The target is a DUF3768 domain-containing protein from Cereibacter sphaeroides: MCDLMENPEAAEGDTALPALIAAQNDRFRATWGADFTVPGRIVLTPGVVALGYDVLVQIMVAIQSFADFTEANDPSGQHDFGAFFVIYGGEKVKLYWKIDLYDPAYAFATDDAADVTKTRRLLTVLLPSEY

The starting design is a 93-residue minibinder: KISLIIIDPPDEDYEDYVVVFYFTFKSKKDGKDKVIIFEAYFNKDFDEDSVFFSALGDFDEEDYEEYKDEFKEYLEDARKYLSAFLRLLLSLR

The predicted pose of the binder on its target:
Amino acid sequence: MCDLMENPEAAEGDTALPALIAAQNDRFRATWGADFTVPGRIVLTPGVVALGYDVLVQIMVAIQSFADFTEANDPSGQHDFGAFFVIYGGEKVKLYWKIDLYDPAYAFATDDAADVTKTRRLLTVLLPSEY
Amino acid sequence: KISLIIIDPPDEDYEDYVVVFYFTFKSKKDGKDKVIIFEAYFNKDFDEDSVFFSALGDFDEEDYEEYKDEFKEYLEDARKYLSAFLRLLLSLR
């Protein structure tokens, strides 16, 4: 009997690097940057700030808990973008979050995304009109 | 009013969050858009004494004195953002 189940790691081998980057992005987002082994910075754009501090808690909770990644909205598999809604003035307002990967000076794209010593995450919260 | 917020989480060099608030206003003296920047540090016990002010661009001390009531309102708004942010961070801990 061949007891070789298809190796789950072999089936995921083609996606190993994106999955590692996704785990690092998830860790930065879920800890809101508190885990400095995945270093980064967070920016709230003018449009988001204009919604006021009352909305900030909704924003932070929605981003921290975001898990709705699909092939359509996350084709890279890196968990680096999400769309969500908050309630502002009784109305749903659509927002985005995104993570961009920079070098340690935030000047250029990283040379090695998965290497936390060479990579800084920039998490931006923004309106769709600011994308 | 507040036009941008930048949050610098802890890193190897220091353990506190630094939150930077950008305030834009139109100078009554020359009609130009100007920016003032406030920085806040979350220390172990967080208090208002960790908030520092600095100026960027064309802003000078006379502009600050002329608009200090408005800047007091901006600082109060900044403190509300800090309060909301800190409460969420502590709940995550």

The site combines a target strand, G40 to L44, with a largely hydrophobic surface that includes W32, V49, Y53 and M60. The binder's first strand pairs with the target strand through backbone hydrogen bonds, while its helix lies across the hydrophobic surface. All structures and outcomes here are computed, not measured.

## Mutant 1

Q: Should F71I, Y81T and L90R make the starting design bind worse?

A: Yes, far worse by prediction. Binder helix residue Y81 hydrogen-bonds to the backbone of target V49 and Y53, whereas T81 only grazes Y53. The other mutations make no lasting target contact but could affect the fold, so the cause is unresolved.

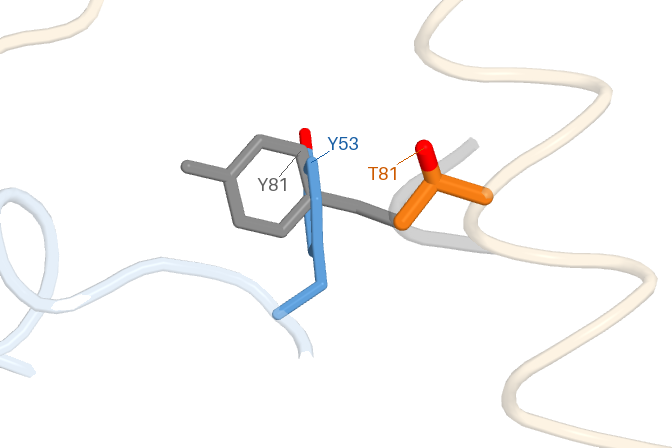
Y81T near target Y53, with the old binder overlaid on the new pose, the old side chain gray, the new orange and the target blue. Only one of the repeated predictions is pictured each time, with dashes for its possible hydrogen bonds; the discussion ignores those that don't recur across predictions.

## Mutant 2

Q: Any binding penalty from A84I and F85I?

A: None; a gain is predicted, and both carry forward. On the helix, A84 hardly reaches the target, while I84 packs against its Y53, L56 and V57, plausibly filling hydrophobic space. I85 keeps target M60 and trades W32 for L56.

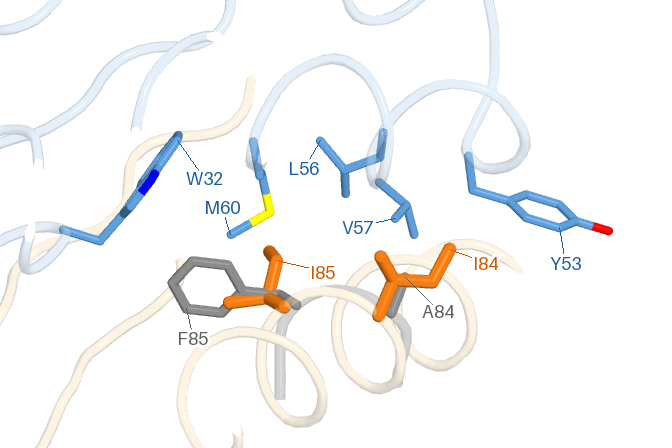
A84I and F85I with target W32, Y53, L56, V57 and M60.

## Mutant 3

Q: What is the verdict on P9Y and L89K?

A: Unfavorable; predicted binding falls sharply. Beforehand, loop residue P9 rests on target G33, and helix residue L89 brushes target T31 and W32. The mutant cannot be placed reliably, so no new contacts explain the loss.

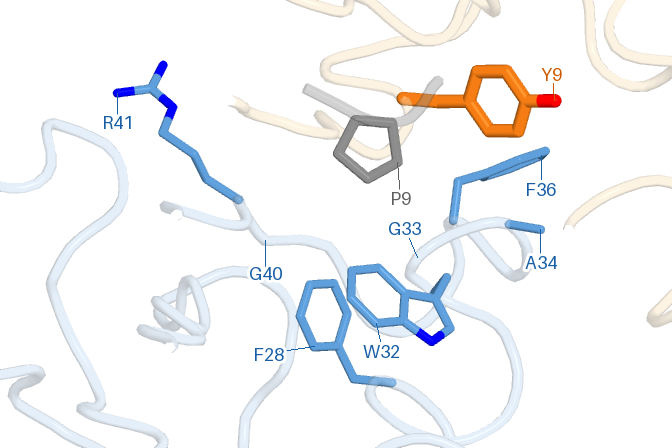
P9Y overlaid on the earlier pose, near target W32, G33 and F36.

## Mutant 4

Q: Should I2L, S3G, I7E and R87K weaken binding relative to the best design so far?

A: Yes, a large loss is predicted, with no dependable pose. Strand residue I7 normally packs against target W32 and I42. A charged glutamate probably suits that nonpolar spot poorly, though the other mutations may contribute.

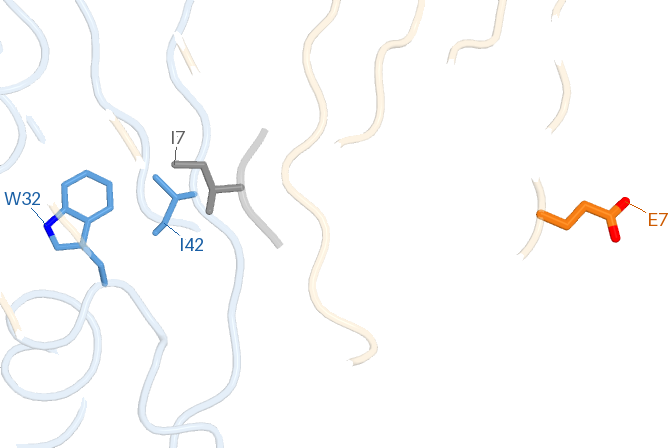
I7E overlaid on the earlier pose, beside target W32 and I42.

## Mutant 5

Q: Do S3G, L4P and L88F carry a binding penalty?

A: No, they bring a predicted bonus, and all are kept. On the helix, F88 retains leucine's contacts with target W32 and M60 and adds V61 and Q64, suggesting that the ring covers this patch more fully. On the strand, G3 stays peripheral and position 4 shifts from target T45 to P46.

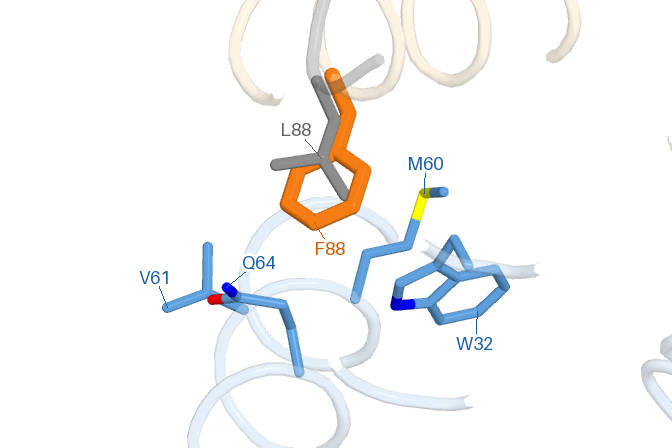
L88F with target W32, M60, V61 and Q64.

## Mutant 6

Q: How do K80L and F88H rate for binding?

A: Unfavorably; modelled binding goes down. Helix position 80 still lies against target Y53. H88 hydrogen-bonds to target Q64 but loses W32 and V61, so the polar bond may not repay the lost packing.

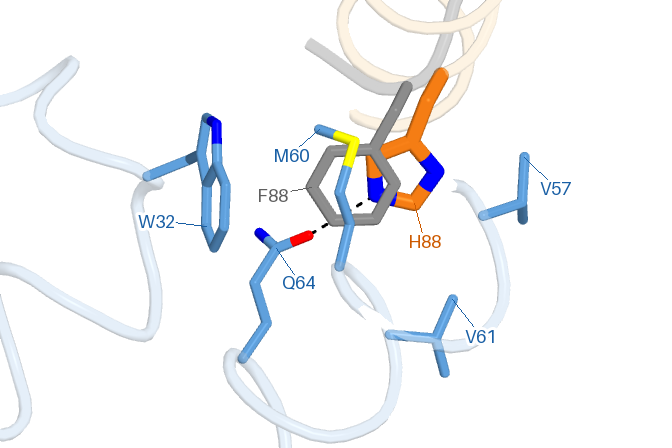
F88H with target W32, M60, V61 and Q64.

## Mutant 7

Q: Should the mutant with I5L and L92M bind worse?

A: Yes, it is predicted to. L5 keeps the strand's backbone bond to target L44 but stops packing against L44 and V49, hinting that side-chain shape matters. Near the helix end, M92 loses target Q64.

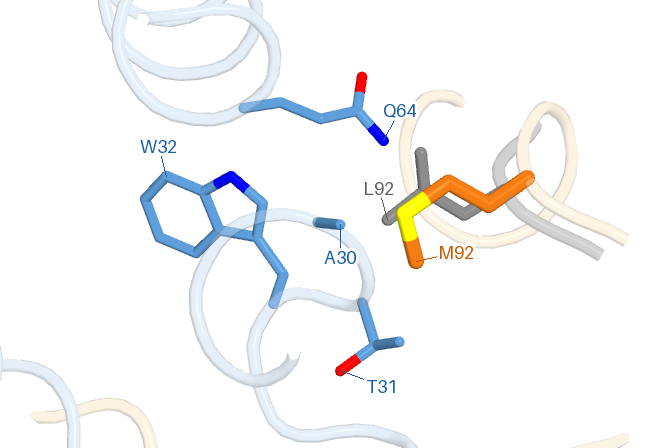
L92M with target T31, W32 and Q64.

## Mutant 8

Q: Any penalty from I5A, P10D, I84M and L89N?

A: Yes, a heavy predicted penalty, and no trustworthy pose emerges. Alanine is probably too short to replace binder I5 against target L44 and V49. I84, which sits on target Y53 and L56, also changes, so no single cause is isolated.

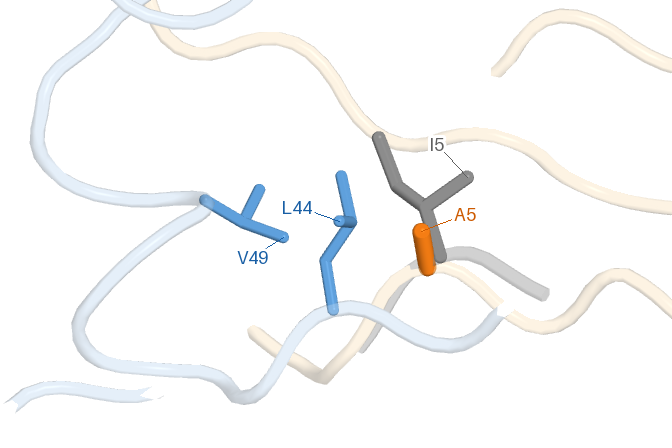
I5A with target L44 and V49.

## Mutant 9

Q: What verdict do I7M, P10K, E12R and K80R earn?

A: Unfavorable; expected binding drops. M7 adds target L44 and R80 keeps target Y53, but in the loop R12 loses the contact E12 makes with target F36. That loss, or the loop's added positive charge, may outweigh the extra packing.

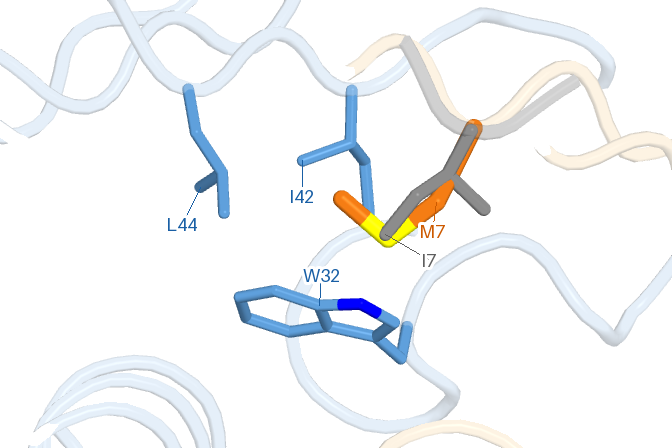
I7M with target W32, I42 and L44.

## Mutant 10

Q: Should Y17D and Y81F weaken binding?

A: Yes, according to the prediction. On the second strand, D17 gives up tyrosine's contact with target A34. F81 preserves the ring's packing but, lacking the hydroxyl, loses the hydrogen bond to the backbone of target V49. Either loss could matter.

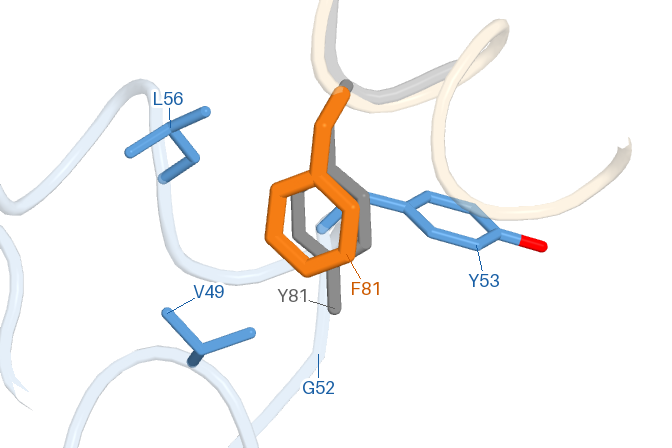
Y81F with target V49, G52, Y53 and L56.

## Mutant 11

Q: Is there a binding cost to I5Y, I84V and L89N?

A: Yes, a large computed cost. Y5 gains target L56, but the smaller V84 leaves target Y53 and L56 for V57, and binder Y81 loses its bond to target V49. Together these changes may disturb how strand and helix share the surface.

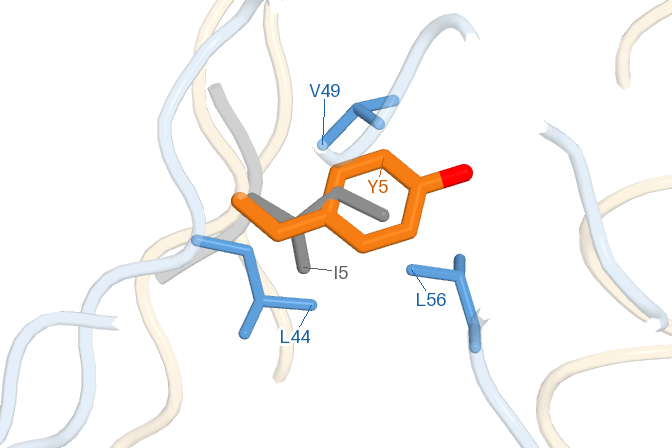
I5Y with target L44, V49 and L56.

## Mutant 12

Q: What is the verdict on Y81K and L89Y?

A: Unfavorable; predicted binding falls steeply. K81 forms a salt bridge with target D54, and Y89 hydrogen-bonds to target Q64. Yet the bond to target V49 disappears, and binder K80 and I84 both leave target Y53. The new polar contacts apparently fail to compensate.

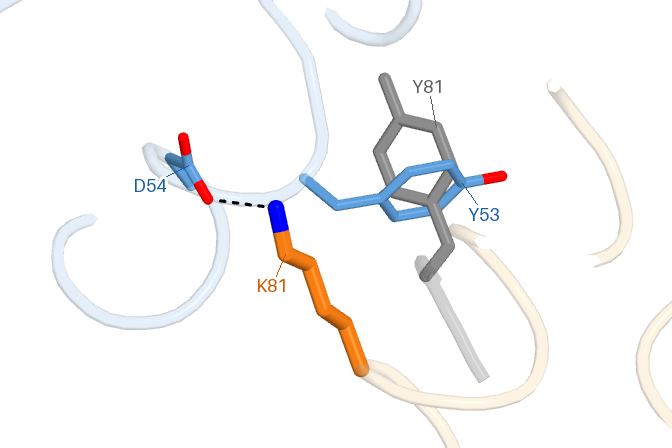
Y81K near target Y53 and D54, with the old binder overlaid on the new pose.

## Mutant 13

Q: Should the mutant with Y17K and L89W bind worse than the best design so far?

A: Yes, weaker binding is expected. K17 loses target A34, while W89 reaches it and bonds to the backbone of target W32. The bulky indole may displace its helix neighbors, since I85, F88 and L92 lose target M60, V61 and W32, respectively.

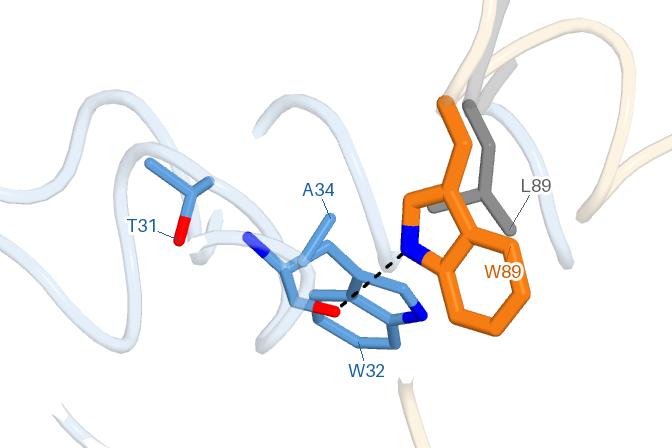
L89W with target T31, W32 and A34.

## Mutant 14

Q: Any binding penalty from E12Q and K80Y?

A: Yes, a penalty is predicted. Q12 and Y80 keep the same target partners, F36 and Y53. Binder L92 slips off target T31, but the contacts offer little explanation otherwise.

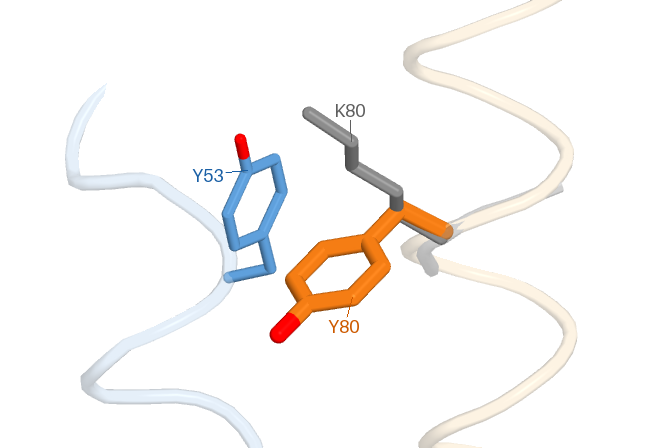
K80Y beside target Y53.

## Mutant 15

Q: How do G3E, I7V, E12Q and F88V rate?

A: Unfavorably; modelled binding is far weaker. V7 loses target W32, and V88 keeps only M60 of the target patch that phenylalanine covers. Shrinking both hydrophobic side chains probably underfills the interface, despite new hydrogen bonds from binder Y17.

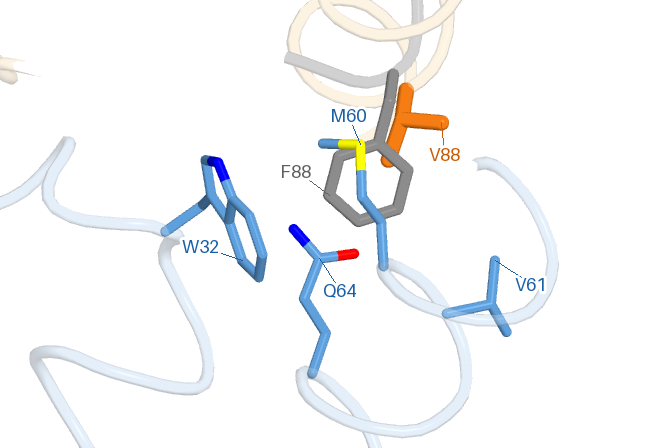
F88V with target W32, M60, V61 and Q64.

## Mutant 16

Q: Should P4R, Y17W, D77I and Y81T make binding worse?

A: No, better binding is predicted, and all carry forward. R4's long side chain spans target T45 and P46, W17 retains target A34, and I77 replaces a charge near target Y53. T81 gives up tyrosine's hydrogen bond and most of its packing, so the contacts do not clearly explain the gain. Y81T also occurs in mutant 1, showing that a group's outcome is no verdict on each member.

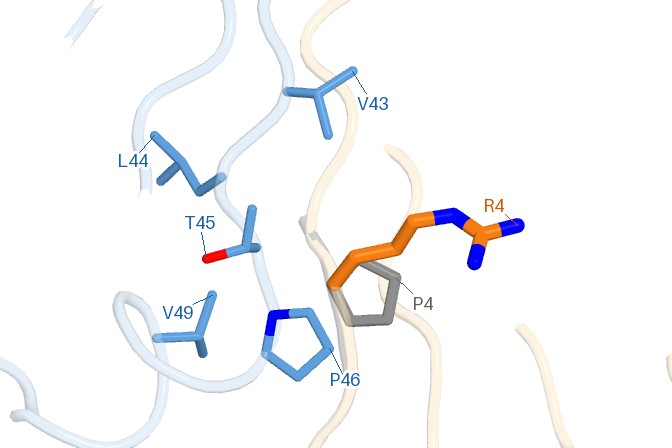
P4R with target V43, T45, P46 and V49.

## Mutant 17

Q: Do R4E, E12L, E76T and I77F cost any binding?

A: Yes, a loss is computed. E4 and L12 keep their predecessors' contacts, T76 loses a faint touch on target Y53, and F77 gains packing against target V49 and Y53. The charge reversal at position 4 may matter, but the contacts leave the loss unexplained.

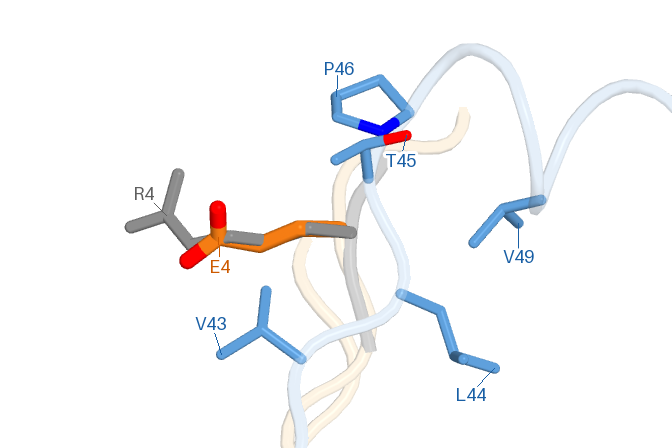
R4E with target V43, T45, P46 and V49.

## Mutant 18

Q: What verdict goes to binder mutations P9S, L56E, K80R and F88V?

A: Unfavorable; predicted binding drops greatly. S9 and R80 add hydrogen bonds, but V88 loses target W32, V61 and Q64, echoing mutant 15. The binder's own position 56, on its fourth strand, has no lasting target contact, though a charge there could upset the fold.

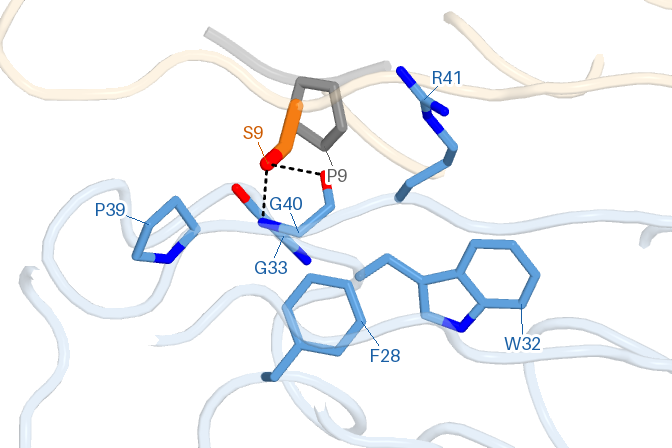
P9S with target W32, G33, G40 and R41.

## Mutant 19

Q: Should P9A, Y67F and E70K weaken binding?

A: Yes, that is the prediction. Unlike proline, A9 has a backbone NH, and it gains a backbone bond with target G40. However, binder I6 loses target R41 and binder L89 loses target W32, which may offset it. Helix positions 67 and 70 stay off the interface.

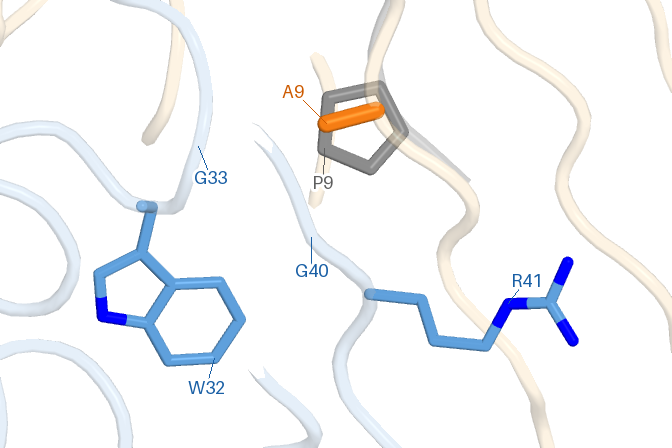
P9A with target W32, G33, G40 and R41.

## What the target wants

The best design overall is mutant 16, predicted to bind far better than the start: KIGRIIIDPPDEDYEDWVVVFYFTFKSKKDGKDKVIIFEAYFNKDFDEDSVFFSALGDFDEEDYEEYKDEFKEYLEIARKTLSIILRFLLSLR

It carries S3G, L4R, Y17W, D77I, Y81T, A84I, F85I and L88F, and its interface is modelled with confidence.

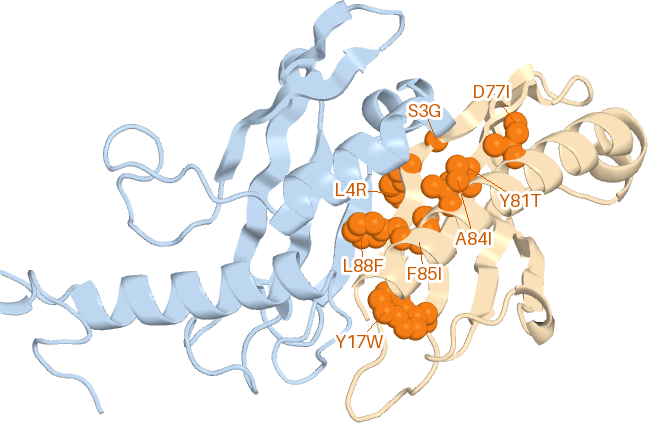
The final complex, with the target pale blue, the binder pale orange and side chains that differ from the start as orange spheres.

On the binder's first strand, the predictions favor backbone pairing of I5 and I7 with target L44 and I42, with isoleucine at both positions. Alongside, R4 lies over target T45 and P46, and acidic D8 forms a salt bridge with target R41. Further on, P9, E12 and W17 meet the target loop at G33, F36 and A34.

On the helix, they favor well-fitted hydrophobic side chains: I84 against target Y53 and L56, aromatic F88 across target W32, M60, V61 and Q64, and leucines at 89 and 92. Binder K80 also rests on target Y53.

The predictions argue against small or polar residues at binder position 88, shrinking or charging the strand isoleucines, and trading hydrophobic packing for extra hydrogen bonds. Because every mutant combines mutations, these preferences for individual positions remain inferences.